Scientist: The target is a DUF2442 domain-containing protein from Ignavibacteriota, possibly just one domain, and the binder is a nanobody, numbered sequentially along its chain.

Target: MVFKIQNQIFNMSCVRYLLKVDSKDGKFFIGVFTNIDDKEFYFEYPTMQKRNDDWDRIDRELNPTFQFKDIAKS

Starting binder: QVQLQESGGGLVQAGGSLRLSCAASAALSDIDIIGWYRQAPGKERAAAAAALRDGSTFAADSVKGRFTISRDNAKNTVYLQMNSLKPEDTAVYYCAATFLSGGPRKYWGQGTQVTVSS

How does the starting design sit?

Colleague: All the structures and outcomes here are computed predictions, untested by experiment. The binder's I33, F58 and L100 cover a largely hydrophobic strand surface formed by the target's Y17, L19, V21, F29, F33 and Y42. Around it, binder D30, R45 and K106 form salt bridges with target K24, D38 and E40, respectively.

Scientist: What would you anticipate from T to V at position 98 with K to E at 106?

Colleague: A large predicted decline. V98 still rests against target Y42, but E106 replaces the salt bridge to target E40 with two neighbouring negative charges. That repulsion is the likelier cause, though the mutations come together.

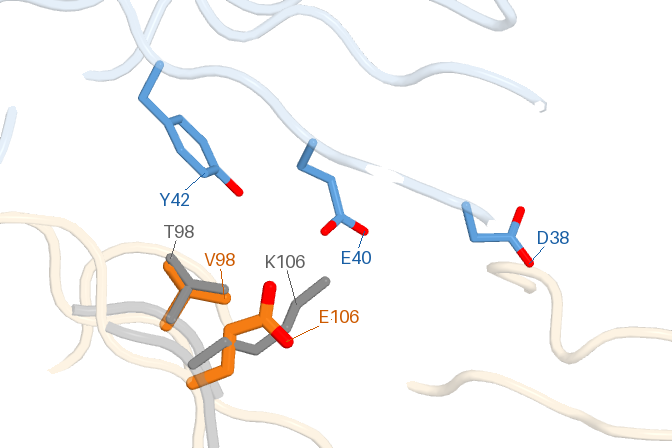
The mutations at 98 and 106 near target D38, E40 and Y42, with old side chains gray, new ones orange and target residues blue. Each close-up shows one of several predicted models, with close polar atoms joined by dashes; the text follows the consensus of the predictions, so the two can differ.

Scientist: Would R to A at position 53 with F to V at 58 tighten or loosen the grip?

Colleague: Loosen it, by prediction. A53 removes a like charge beside target K24, but also the contact. The smaller V58 keeps target Y17 and L19 without reaching target F33, and binder D30 loses its salt bridge. Those losses may outweigh the relief.

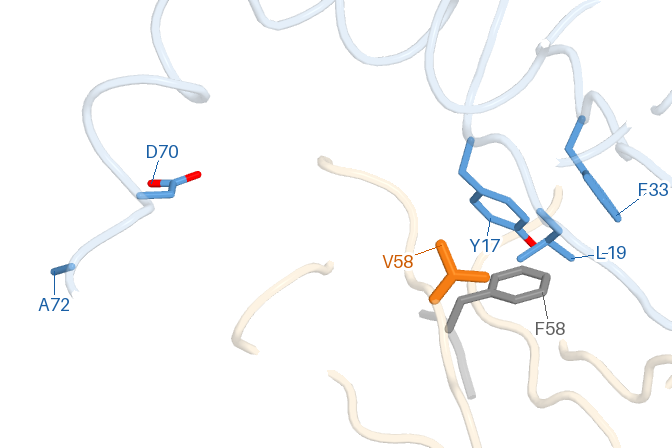
F to V at position 58, with target Y17, L19 and F33.

Scientist: Comment on whether S to L at position 29 with G to R at 102 favours binding.

Colleague: Predicted binding is about level. Position 29 only grazes target K24 either way, and R102 loses glycine's faint touch on target D25. Neither appears to contribute much in this pose.

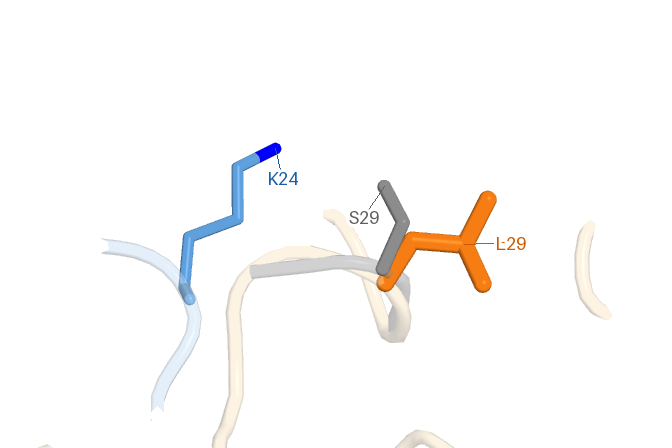
S to L at position 29, beside target K24.

Scientist: What would you expect from I to L at position 33 with P to E at 104?

Colleague: Essentially no predicted change. L33 keeps target F33 but lets go of V21 and Y42, while E104 lies against Y42 as proline does. The contacts don't explain why the thinner packing costs so little.

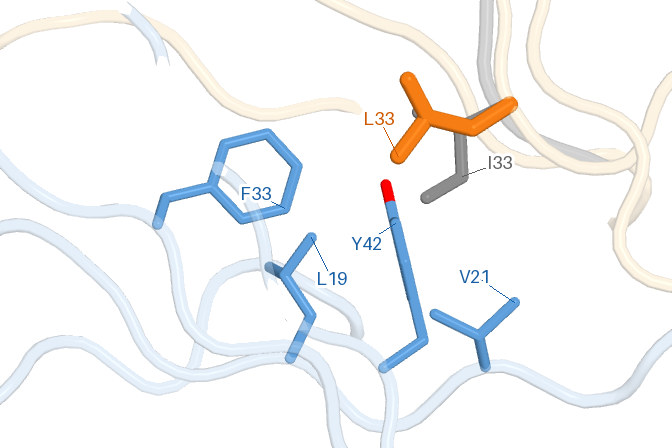
I to L at position 33, among target L19, V21, F33 and Y42.

Scientist: Does D to E at position 30 with L to H at 52 tighten or loosen the hold?

Colleague: The modelled hold loosens. E30 preserves the salt bridge to target K24, and H52, where leucine hardly engages, meets target V21 and hydrogen-bonds to the D22 backbone. Binder A47 loses its backbone bond to target Y17, but so does the previous, neutral candidate, leaving the decline unexplained.

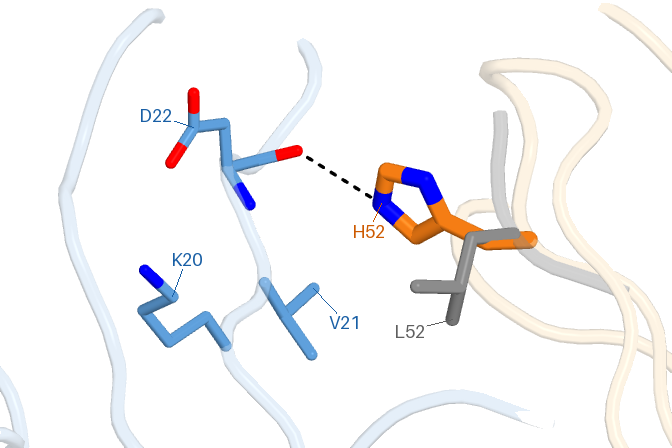
L to H at position 52, near target K20, V21 and D22.

Scientist: Is binding favoured or disfavoured by S to G at position 29 with I to L at 33?

Colleague: Neither, in the prediction. Position 29 again just brushes target K24, and L33 again retains only target F33. Leucine seems tolerated here, but the starting design remains the best design so far.

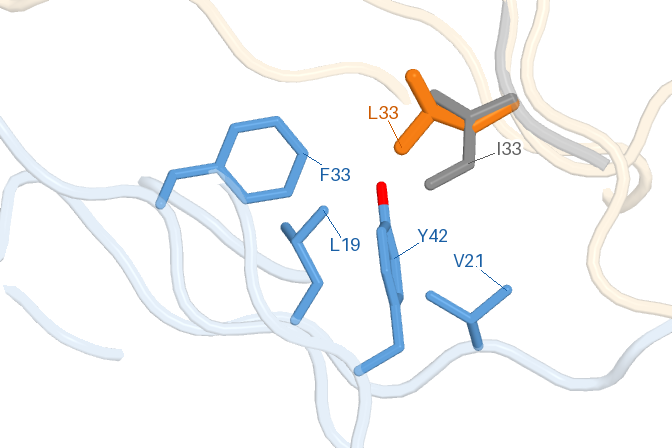
I to L at position 33, with target L19, V21, F33 and Y42.

Scientist: What do you anticipate for D to T at position 32 with A to H at 59?

Colleague: A predicted improvement, making this the best design so far, with both mutations carried forward. The binder shifts. D32's contacts with target S23 and K24 give way to T32 against target Y42, plausibly a better neighbour for an uncharged side chain. Binder R53 now reaches target I71 and S74, and A47 bonds to target D38, while binder I33 leaves target V21 and Y42. H59 has no lasting contact, but could still influence the pose.

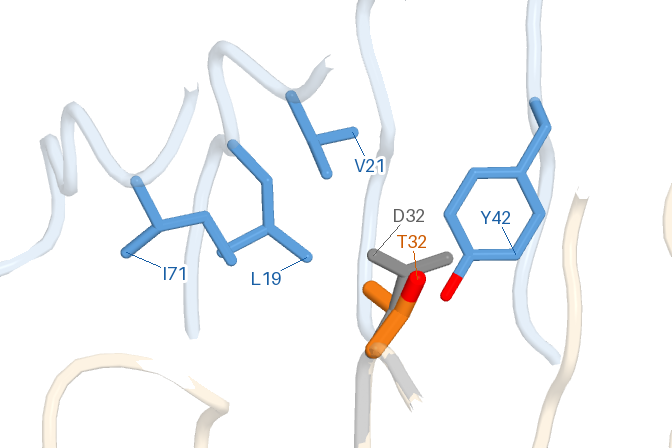
D to T at position 32, with the old binder laid onto the new pose near target L19, V21, Y42 and I71.

Scientist: Would F to I at position 58 with G to Y at 102 tighten or loosen that grip?

Colleague: Loosen it greatly, by prediction, leaving no reliable pose. In the best design so far, F58 lies against target R16 and Y17, and G102's backbone bonds to target D25. Losing the ring or crowding that loop could be responsible.

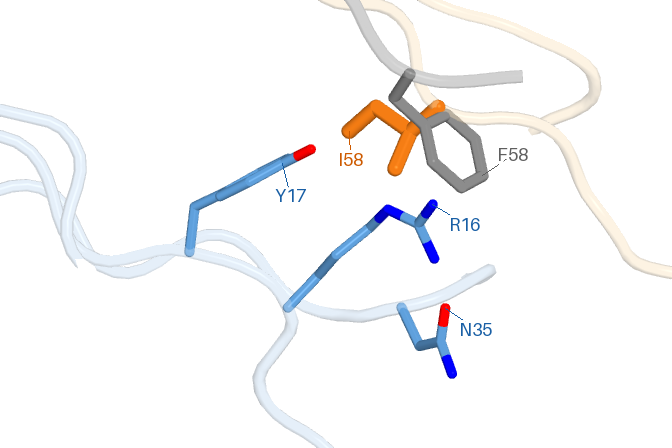
F to I at position 58, near target R16, Y17 and N35.

Scientist: Comment on L to K at position 100 with G to A at 102.

Colleague: It strongly disfavours predicted binding, and the placement becomes uncertain. L100 nestles among target V21, S23, F29 and Y42, a mostly nonpolar spot where burying a charge should be costly. The lost glycine may matter too.

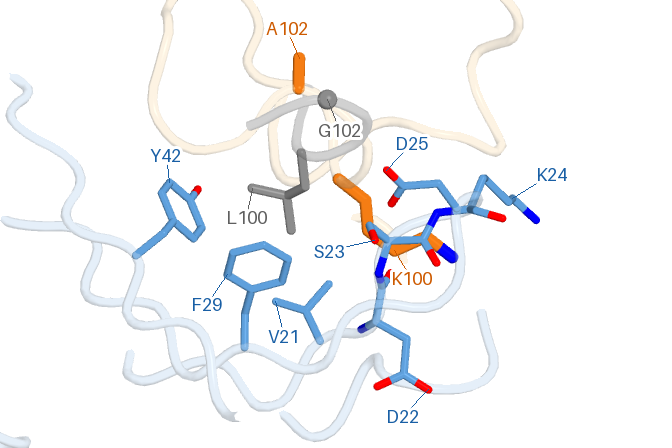
The mutations at 100 and 102, laid onto the earlier pose near target V21, D25, F29 and Y42.

Scientist: What would follow from T to I at position 57 with G to L at 102?

Colleague: A steep predicted decline, without a dependable pose. T57 and G102 bond through their backbones to target Y17 and D25, respectively. New side chains could keep such bonds in principle, so altered loop shape is a possible cause.

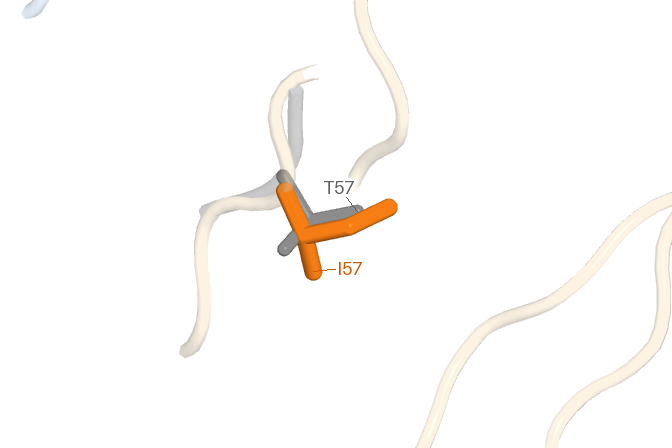
T to I at position 57, laid onto the earlier pose, with no target residue close enough to draw.

Scientist: Would H back to A at position 59 with K to R at 106 tighten or loosen things?

Colleague: Loosen them sharply, the prediction says. R106 keeps the salt bridge to target E40, and position 59 has no stable contact either way. Yet the binder moves, regaining some starting contacts and losing bonds to target D22, D38 and I71. Either mutation could drive that.

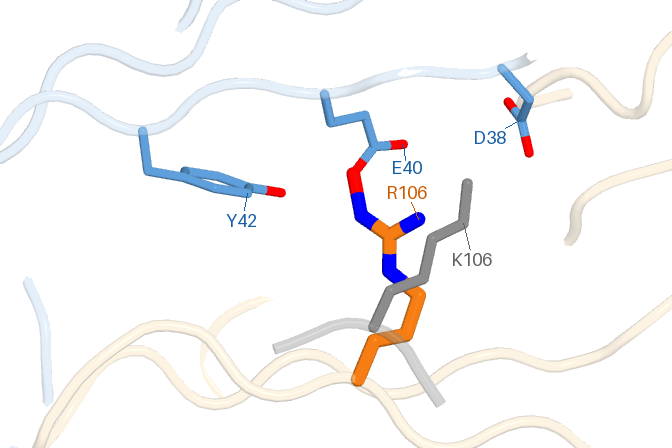
K to R at position 106, near target D38, E40 and Y42.

Scientist: Does D to M at position 54 with G to P at 102 favour binding?

Colleague: It heavily disfavours computed binding. M54 loses aspartate's contact with target I71, and P102, lacking a backbone NH, bonds to target K27 instead of D25. The pose shifts, perhaps because both loops lose a foothold.

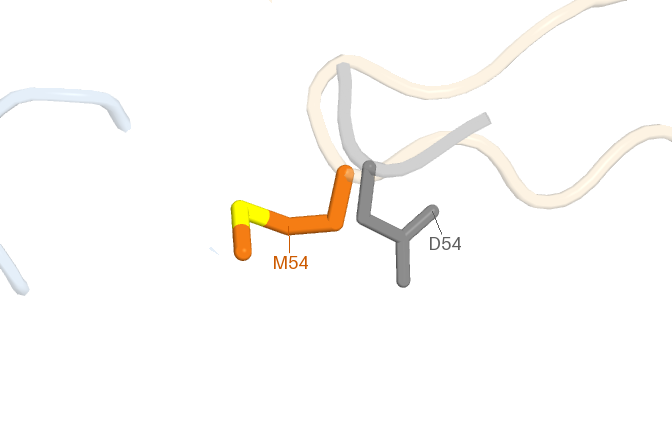
D to M at position 54, with the old binder laid onto the new pose and no target residue close enough to draw.

Scientist: What would you anticipate from S to T at position 101 with G to S at 102?

Colleague: A predicted decline. T101 still bonds to the backbone of target K24 and D25, and S102 bonds to target D25 and K27, but binder L100 loses target Y42. The added polar contacts may not repay that packing. Every replacement of G102 in this pose accompanies a decline, although arginine is tolerated in the starting one.

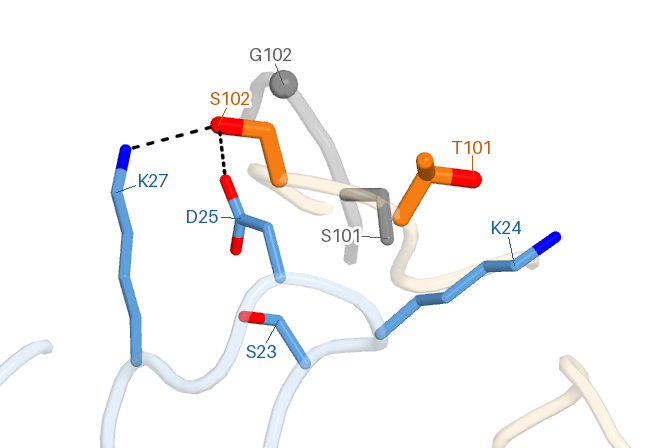
The mutations at 101 and 102, beside target S23, K24, D25 and K27.

Scientist: Would S to P at position 101 with P to Y at 104 tighten or loosen the grip?

Colleague: Loosen it drastically, by prediction, with no trustworthy placement. S101 hydrogen-bonds to the target's K24 and D25, and P104 sits against its F29 and Y42. Proline removes serine's hydrogen-bond donors, and relocating the rigid residue probably reshapes CDR3.

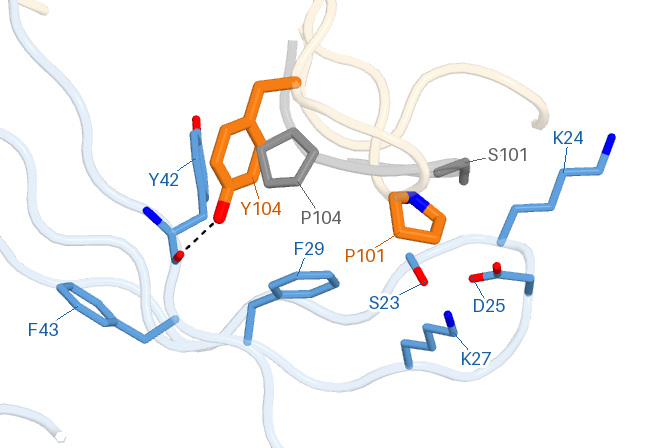
The mutations at 101 and 104, near target K24, D25, F29 and Y42.

Scientist: Comment on I to F at position 33 with S to A at 56.

Colleague: It strongly disfavours modelled binding. The binder's I33 fits against target L19, F33 and E40, whereas phenylalanine meets target F33 and Y42 in a shifted pose that loses contacts with target I71. A56 drops a faint touch on target K69. Since leucine is tolerated earlier, the ring may be too bulky.

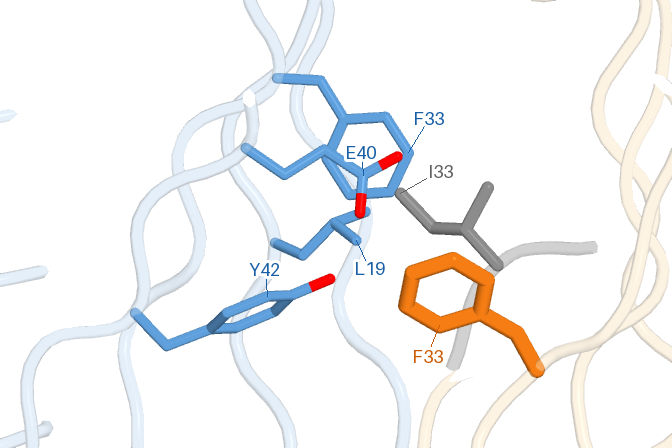
I to F at position 33, among target L19, F33, E40 and Y42.

Scientist: What do you expect from D to W at position 30 with A to V at 50?

Colleague: A predicted improvement, so both mutations carry forward into the new best design so far. D30 touches target K24 without a salt bridge in this pose, while W30 covers both S23 and K24. V50 presses against target F33, which alanine scarcely reaches. Binder R53 and S56 also gain bonds to target A72 and K69, respectively. Fuller packing probably helps, though neither mutation can claim sole credit.

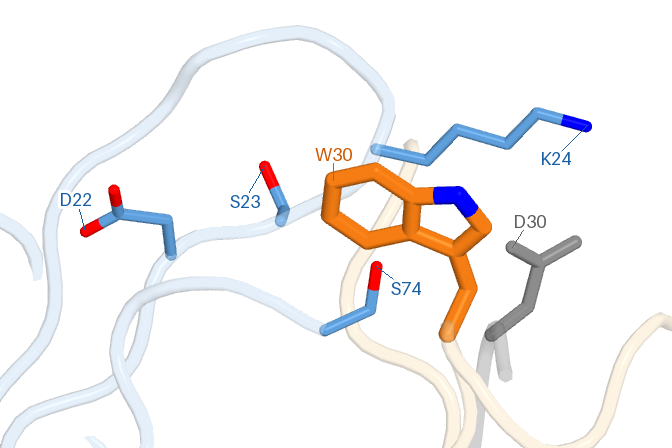
D to W at position 30, near target D22, S23, K24 and S74.

Scientist: Does D to W at position 54 with K to H at 106 tighten or loosen the hold?

Colleague: The predicted hold is far looser, and the pose is unresolved. Tryptophan may not fit where D54 meets target I71, and the shorter, mostly neutral histidine is a poor substitute in the salt bridge to target E40.

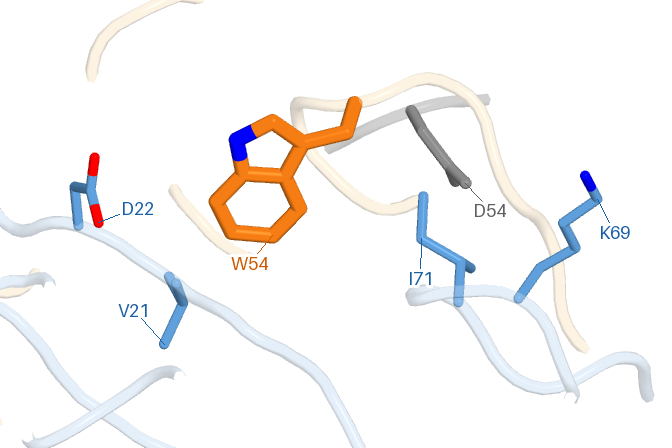
D to W at position 54, near target V21, D22, K69 and I71.

Scientist: Is binding favoured by W back to D at position 30 with K to R at 106?

Colleague: It is strongly disfavoured in the prediction. D30 gives up tryptophan's coverage and only skims target K24, while binder T32 and V50 lose target Y42 and F33, respectively. R106 keeps target E40 and adds a bond to the D38 backbone. Both arginine candidates fare badly, so charge alone may not suffice, but each also undoes an accepted mutation.

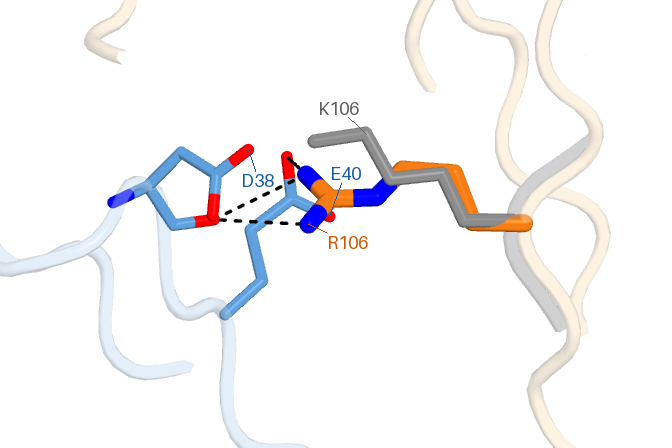
K to R at position 106, beside target D38 and E40.

Scientist: What would you anticipate from F to N at position 58 with S to A at 101?

Colleague: A large predicted decline. N58 hydrogen-bonds to target Y17 but loses R16. A101 bonds to target K24 and D25 through its backbone, yet lacks serine's hydroxyl. Binder I33 also leaves target L19 and E40. The missing ring and hydroxyl are both plausible causes.

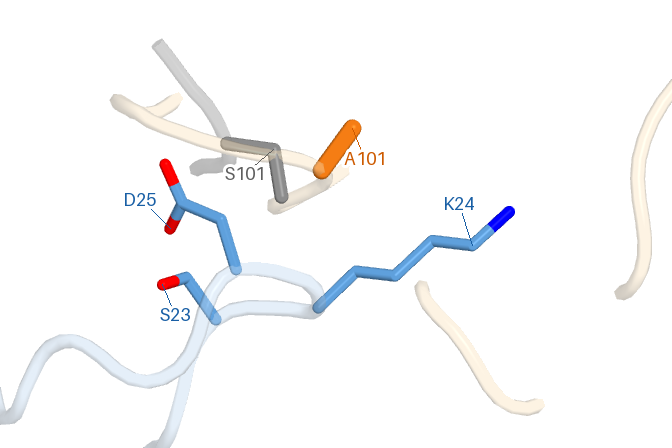
S to A at position 101, beside target S23, K24 and D25.

Scientist: Which design comes out best overall?

Colleague: The one carrying W30, T32, V50 and H59. It has a confidently modelled interface and is predicted to bind far better than the start.

Final binder: QVQLQESGGGLVQAGGSLRLSCAASAALSWITIIGWYRQAPGKERAAAAVALRDGSTFHADSVKGRFTISRDNAKNTVYLQMNSLKPEDTAVYYCAATFLSGGPRKYWGQGTQVTVSS

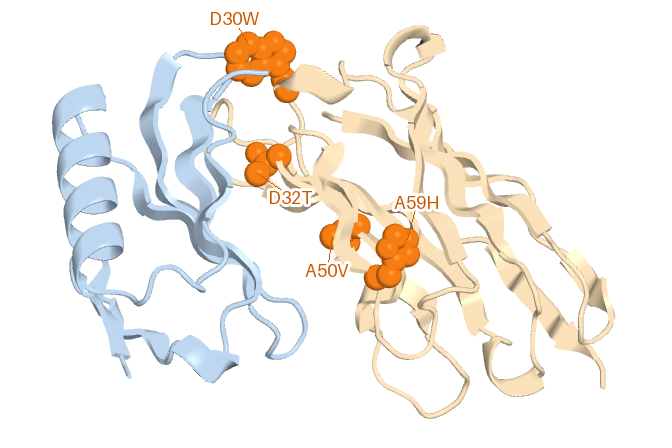
The final complex, with the target pale blue, the binder pale orange and side chains that differ from the start as orange spheres.

Scientist: So what does this target want from a binder?

Colleague: The predictions favour close packing across its strands: binder L100 among target V21, F29 and Y42, P104 and T32 against Y42, medium aliphatic side chains at 33 and 50 against target F33, and aromatic F58 by target R16 and Y17. At the edges, they favour binder W30 over target S23 and K24, S101 and G102 bonding to target D25, lysine at 106 opposite target E40, and R53, D54 and S56 along the target's K69 to S74 stretch. H59 is worth keeping, though its role is unclear.

They argue against charge at 100, replacing K106, bulky rings at 33 or 54, shrinking F58, and disturbing 101 or 102 in this pose. Because the mutations come in pairs, these preferences remain inferences.